User: The target is a UspA domain-containing protein from Arthrobacter: MNNDDVARRPVVLVGVDGSPHSHHALREARRFAGLLGCDVEVLTAWQYPLMVEPMSAVQWDPAEDARQLQDASVRDVFGAEPPPGLQRTVRQGQAAHLLIEASKRAELLVVGCRGHGGFAGLLLGSVSSSVAAHAHCAVLITHIEHTQ

The starting minibinder is: SKDKRNVRRTLRVLKAIRKFGLKNVILVLNLEVSEDQARKLVRDADKDAPIQVIVNVGGPGKLKSVPVTSEQFVKWLKTIPGFKEVIDAVDAE

Modelled complex:
């Protein structure tokens, strides 16, 4: 026992943006959460767009869009049986910044990337690169296997 | 400290990877290491190893990916001052 465990349930943190890479990362987050005895926390970032369409902006809510995207992603990946204790976070801001800040409370941060596997073939997007360089916990980088 | 916390968390993930024989895992150690420390890790690289470890060399954003076994990675961590005790503590859990 130690004091570091008392204030907060341990989590595996994963960023979800609706992409196949983020859905794969979410599957791996569940797997590792089970192995590590953690809950899963899903974080989805949103921002106001730089350009607003000429029609009524009142009919559009990017925060609600992000909530719906996250809900759809959770349904697509977990179906009717999400992991117990699933924590759902939707926050305004840049995805990398939000994930780096949230990593202070996580046991593991899972992010997706495109990669070929192996020593020389790793490709990181801007979010994955920033997270790898700056996160406050271990980072697991996942990739969808590429078929020829 | 932040470095010891990050290493402790990484070791717990590595322990799970090893316990279940997981392969094709890319794991980032959020610890800045010197070029000499990184060279020692690269020297032991094994292209068939089940994990790739990513370290920062010479500053943030200077990432290097090294395929190593969990045994090689732990052995390498023990060569860095201050981490043998962290490893022993995690092993005792």
């Amino acid at each position: 026992m130690n004091n570091d465990d008392v204030a907060r349930r341990p989590v595996v943190l994963v960023g979800v943006d609706g992409s196949p890479h983020s859905h794969h990362a979410l599957r791996e987050a569940r797997r590792f959460a089970g192995l590590l005895g953690c809950d899963v926390e899903v974080l989805t970032a949103w921002q106001y767009p730089l350009m607003v369409e000429p029609m009524s902006a009142v009919q559009w809510d990017p925060a609600e869009d992000a909530r719906q995207l996250q809900d759809a992603s959770v349904r697509d990946v977990f179906g009717a049986e999400p992991p117990p204790g699933l924590q759902r976070t939707v926050r305004q801001g840049q995805a990398a910044h939000l994930l780096i800040e949230a990593s202070k409370r996580a046991e593991l941060l899972v992010v997706g990337c495109r990669g070929h596997g192996g020593f020389a073939g790793l490709l990181l997007g801007s979010v994955s690169s920033s997270v790898a360089a700056h996160a406050h916990c271990a980072v697991l980088i996942t990739h969808i296997e590429h078929t020829q | 400290s932040k470095d010891k916390r990050n290493v402790r968390r990484t070791l717990r993930v590595l322990k799970a990877i090893r316990k279940f024989g997981l392969k094709n895992v890319i794991l980032v150690l959020n610890l800045e290491v010197s070029e000499d420390q990184a060279r020692k890790l690269v020297r032991d690289a094994d292209k068939d190893a089940p994990i790739q470890v990513i370290v920062n060399v010479g500053g943030p954003g200077k990432l290097k990916s090294v395929p190593v076994t969990s045994e090689q990675f732990v052995k390498w961590l023990k060569t860095i001052p201050g981490f043998k005790e962290v490893i022993d503590a995690v092993d005792a859990e």

How does it sit on the target?

Advisor: Every structure and outcome here is computed, and none is measured. The binder's first helix lays Val13, Ile17 and Phe20 across a hydrophobic patch of target Phe32, Leu35 and Leu108, while its Arg9 forms a salt bridge with target Glu107. On its first strand, Ile26 and Val28 make backbone hydrogen bonds with target Ile141 and Val139.

User: Would the binder's Arg9His mutant bind less well than the starting design?

Advisor: No, it is predicted to bind about as well. This helix position gives up its salt bridge and its bonds to the target backbone, but histidine hydrogen-bonds to target Glu107, which may compensate. The start remains the running best.

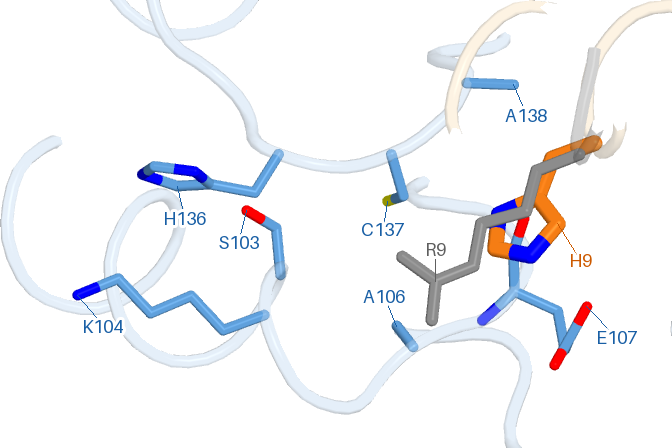
Arg9His near target Glu107 and His136, with the old side chain gray, the new one orange and target residues blue. The close-ups each come from a single predicted structure, whose polar contacts are dashed; some don't hold up in repeat predictions, and the text doesn't count them.

User: Does Gln52Trp + Leu63Gln bind less or more avidly than the running best?

Advisor: More avidly, by prediction. On the second strand, Gln52 has no steady partner, whereas tryptophan rests against target Phe119. On the third, a loosely touching leucine becomes a glutamine that hydrogen-bonds to the backbone of target Ala133. Either could help, and both are carried forward.

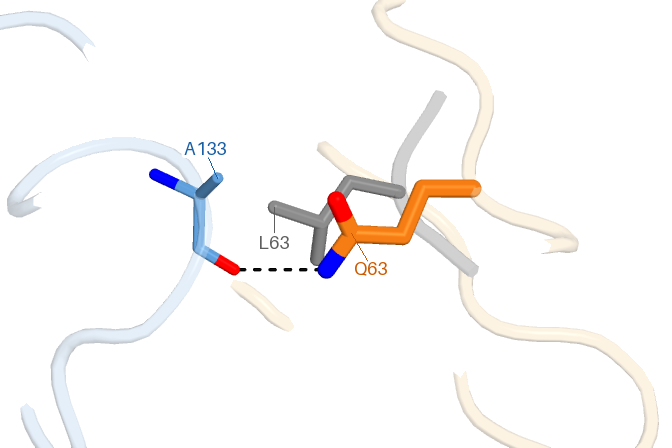
Leu63Gln beside target Ala133, with the old binder laid onto the new pose.

User: Does Leu22Met + Asn24Leu cost us any binding?

Advisor: Yes, predicted binding falls, and the pair is dropped. Both sit in the loop after the first helix. Methionine keeps leucine's contact with target Phe32, but Leu24 loses asparagine's hydrogen bond to target Glu145 and only grazes target His143. Leucine may suit that polar spot poorly, though neither change is isolated.

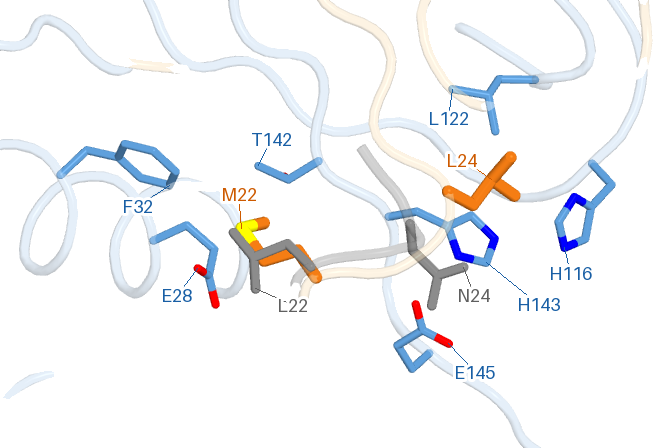
Leu22Met + Asn24Leu with target Phe32, His143 and Glu145.

User: How does binding shift, if at all, with Leu22Arg + Asn24Tyr?

Advisor: It hardly shifts in the prediction, so neither is kept. Arg22 trades target Phe32 for a salt bridge with target Glu28, close to the like charge of target Arg31. Tyr24 leaves target His143 and Glu145 for His146 and Gln148. Gains and losses may cancel.

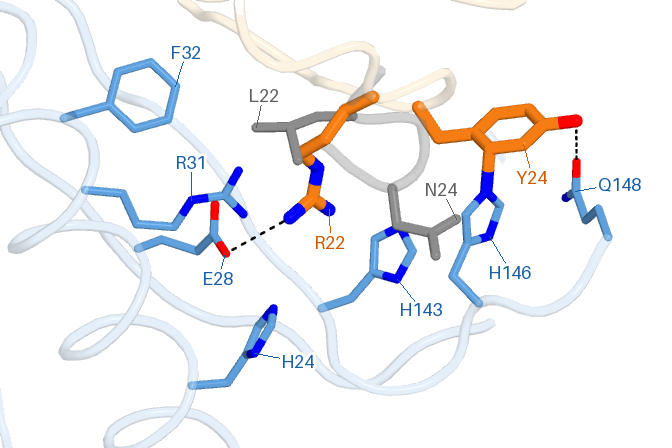
Leu22Arg + Asn24Tyr with target Glu28, Arg31, His146 and Gln148.

User: Would Phe20Leu bind less well than the running best?

Advisor: No, it is predicted to bind better, and it is kept. Leucine preserves this helix position's contacts with target Arg31 and Leu35 and adds target Phe32, while binder Lys19 now reaches target Leu35. The smaller side chain probably fits the patch more snugly.

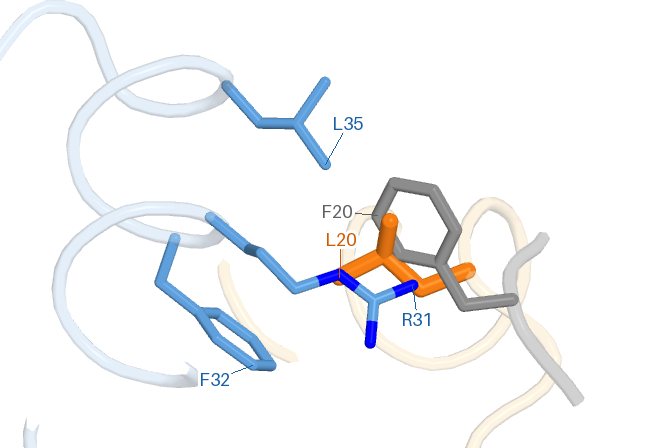
Phe20Leu with target Arg31, Phe32 and Leu35.

User: Does Arg12Val + Val28Ala bind less or more avidly?

Advisor: Less avidly, as modelled, so it is set aside. On the helix, Val12 meets target Leu36 more fully than arginine does. On the strand, Ala28 keeps its backbone bond but loses valine's contact with target Ile141. Binder Val13 also leaves target Phe32, so thinner hydrophobic packing is a plausible cause.

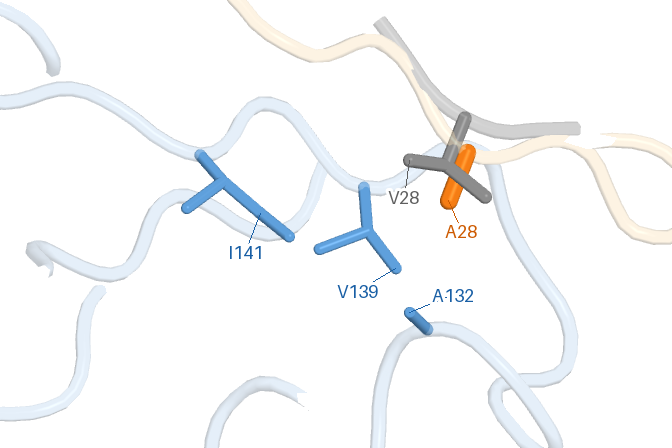
Val28Ala with target Ala132, Val139 and Ile141.

User: Does Arg9Ile + Asn24Thr cost us anything?

Advisor: No, predicted binding holds, and the running best stays. Ile9 touches target Glu107 without a salt bridge, but binder Arg5 supplies one, perhaps covering the loss. Thr24 keeps asparagine's contact with target His143 and adds a hydrogen bond to its backbone.

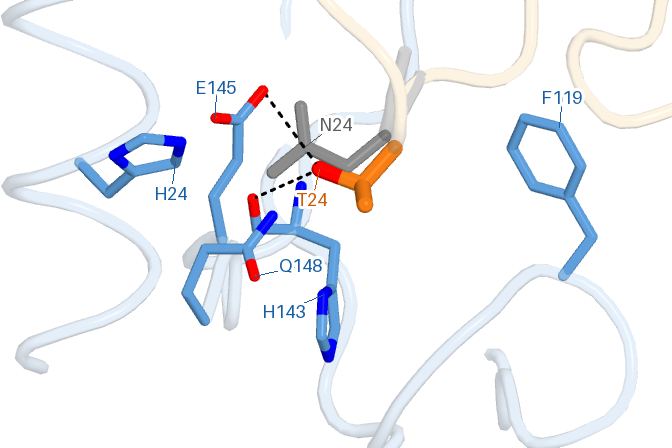
Asn24Thr with target His143 and Glu145.

User: How does binding shift with Arg9Phe + Leu27Ala?

Advisor: Sharply downward, by prediction, and the pair is rejected. The mutant cannot be placed reliably, so its contacts are unknown. Phenylalanine cannot replace arginine's salt bridge to target Glu107, and alanine removes most of the strand side chain that lies against target Leu140. Either might matter.

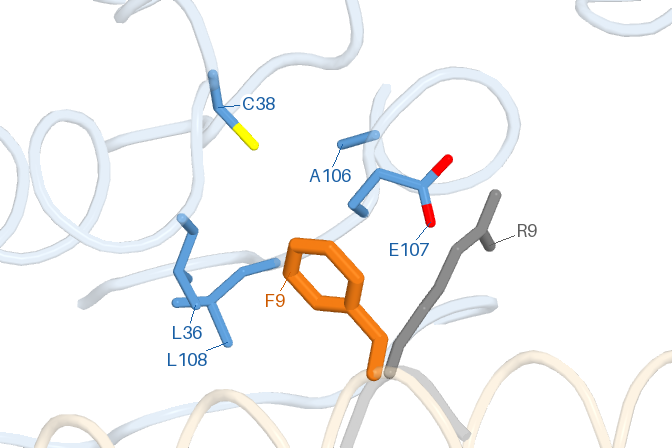
Arg9Phe with target Glu107 and Leu108.

User: Would Leu22Arg alone bind less well than the running best?

Advisor: No, about as well in the prediction, and it is not adopted. The loop again swaps target Phe32 for a salt bridge to target Glu28, with target Arg31 nearby. This suggests position 22 need not be hydrophobic.

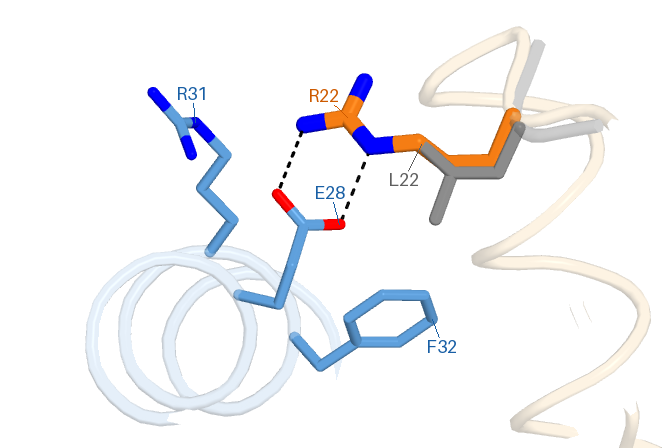
Leu22Arg with target Glu28, Arg31 and Phe32.

User: Does Ala16Leu + Lys23Asp bind less or more avidly?

Advisor: About equally, as computed, so nothing is carried forward. On the helix, Leu16 adds target Leu36 to alanine's contacts, but binder Lys19 loses target Leu35 and binder Leu20 loses target Phe32. The bulk may simply redistribute packing. In the loop, Lys23 only brushes target Phe119, and aspartate finds no steady partner.

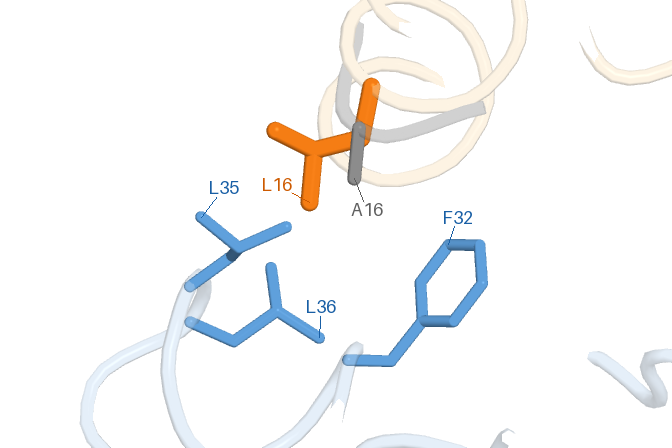
Ala16Leu with target Phe32, Leu35 and Leu36.

User: Is there any cost to Lys47Ile?

Advisor: No, binding is expected to hold, and the running best is unchanged. This loop lysine touches target Ala120, while isoleucine makes no lasting contact, so that interaction seems dispensable.

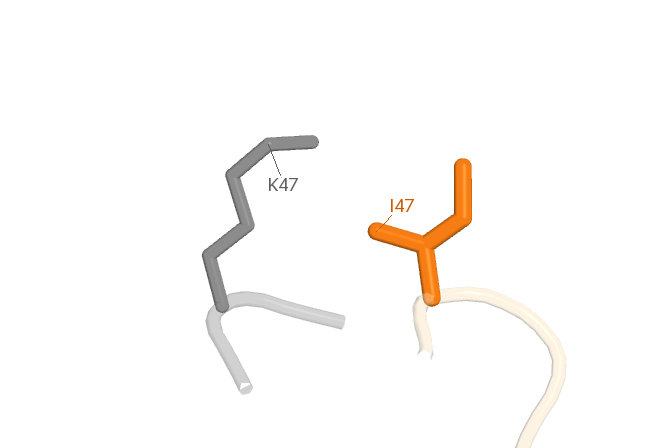
Lys47Ile, with the old binder laid onto the new pose and no target residue close enough to draw.

User: Which way, if any, does binding move with Arg12Asn + Leu22Phe?

Advisor: Predicted binding drops steeply, and both are discarded. Helix position 12 only grazes target Leu36 either way. Phe22 keeps target Phe32 and adds target Glu28 and Arg31, while binder Val25 loses target Thr142. A rigid ring may sit badly among those charges, but the contacts do not explain so large a fall.

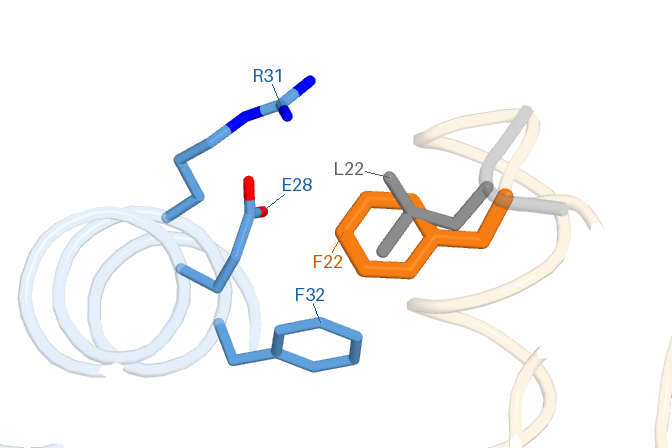
Leu22Phe with target Glu28, Arg31 and Phe32.

User: Would Thr10Trp + Val25Ile bind less well than the running best?

Advisor: Yes, far less well by prediction, so neither stays. Helix position 10 scarcely reaches target Ala138 before or after. On the strand, Ile25 keeps target Leu140 but loses target Thr142. Binder Asn6 and Val13 also let go of target His136 and Phe32, respectively, suggesting that added bulk disturbs how the helix sits.

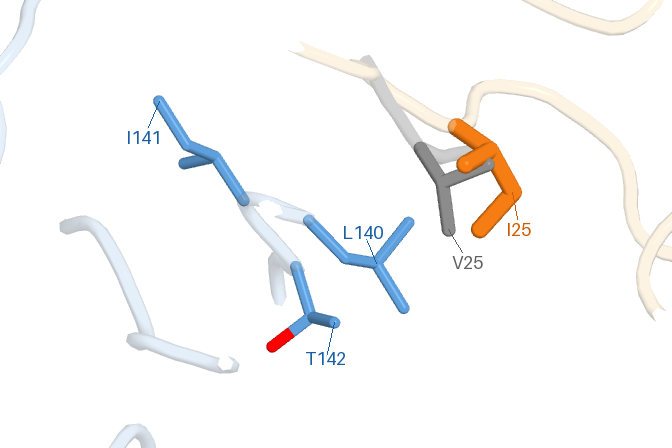
Val25Ile with target Leu140, Ile141 and Thr142.

User: Does Ile26Val + Leu27Phe bind less or more avidly?

Advisor: Much less avidly, as modelled, and it is rejected. Val26 still pairs with target Ile141 but loses isoleucine's reach to target Phe119 and Leu122. Phe27 touches target Ala138 instead of Leu140, and the binder's helix sheds contacts too. Backbone pairing apparently needs well-fitted side chains around it.

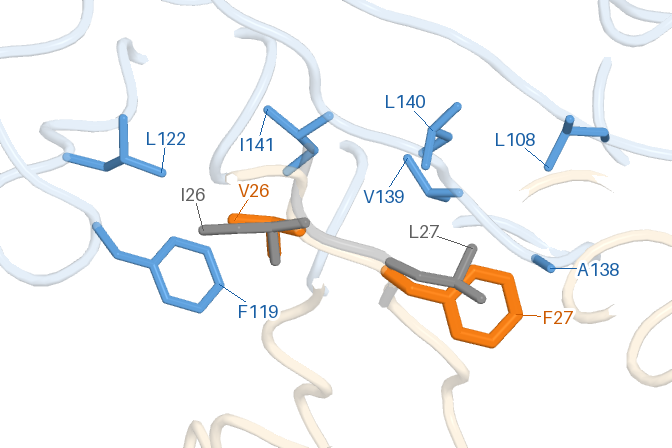
Ile26Val + Leu27Phe with target Phe119, Leu122, Ala138, Leu140 and Ile141.

User: Does Leu22Ser + Asp44Leu cost us anything?

Advisor: No, it gains predicted binding and becomes the running best. Ser22 only skims target Phe32, where leucine makes full contact, and position 44 on the second helix has no steady target contact either way. Elsewhere, binder Leu20 gains a backbone hydrogen bond to target Arg31, and binder Ile26 and Val28 settle against target Ile141 and Val139, though other contacts go. The benefit may be indirect, and neither change can take sole credit.

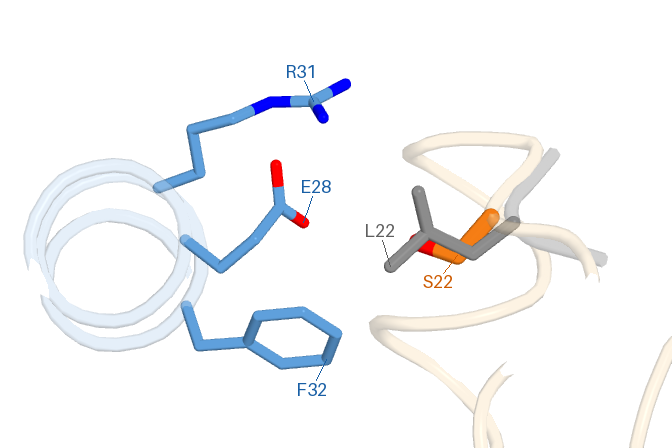
Leu22Ser with target Glu28, Arg31 and Phe32.

User: How does binding shift, if at all, with Ile26Val + Gln63Tyr?

Advisor: Downward in the prediction, so the running best stands. Val26 retains its backbone bond and target Leu122 but loses side-chain contact with target Ile141. Tyr63 gives up glutamine's hydrogen bond, here to the backbone of target Ala132, and merely brushes target Ala133. Either loss could be responsible.

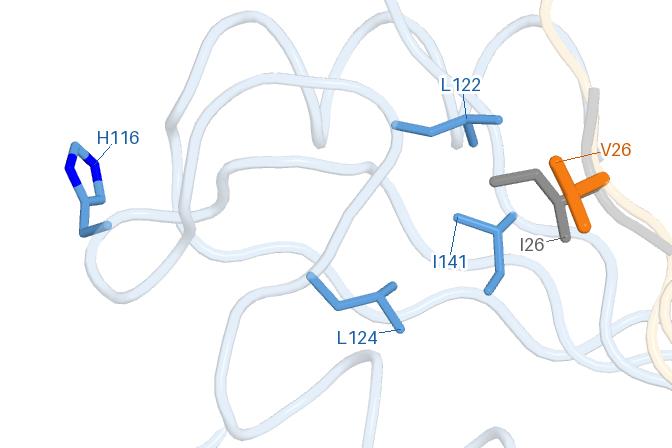
Ile26Val with target Leu122 and Ile141.

User: Which design is best overall?

Advisor: The one carrying Phe20Leu + Leu22Ser + Asp44Leu + Gln52Trp + Leu63Gln: SKDKRNVRRTLRVLKAIRKLGSKNVILVLNLEVSEDQARKLVRLADKDAPIWVIVNVGGPGKQKSVPVTSEQFVKWLKTIPGFKEVIDAVDAE

It is predicted to bind far better than the start, with a confidently modelled interface.

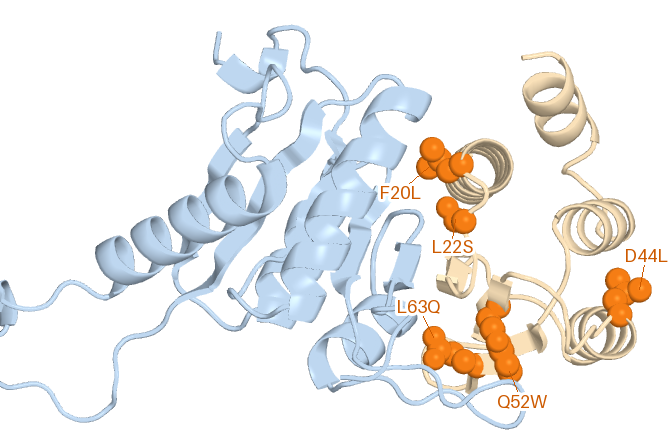
The whole final complex, with the target pale blue, the binder pale orange and side chains that differ from the start as orange spheres.

User: What does this target want from a binder?

Advisor: The predictions favor a helix with aliphatic side chains at 13, 16, 17 and 20 covering target Phe32 and Leu35, with leucine preferred over phenylalanine at 20. Binder Arg8 and Arg9 pair with target Glu107, although position 9 also tolerates histidine.

Alongside, they favor a strand paired with target Val139 and Ile141, keeping binder Val25, Ile26, Leu27 and Val28. An aromatic at 52 for target Phe119 and a hydrogen-bond donor at 63 for the backbone around target Ala132 help as a pair, as do Ser22 and Leu44.

They argue against resizing binder residues 25 to 28, replacing Arg12, or introducing Trp10, Phe22 or Leu24. Each warning comes from mutants with two changes, so the blame is uncertain, but every mutant that alters that stretch of strand is predicted to bind worse.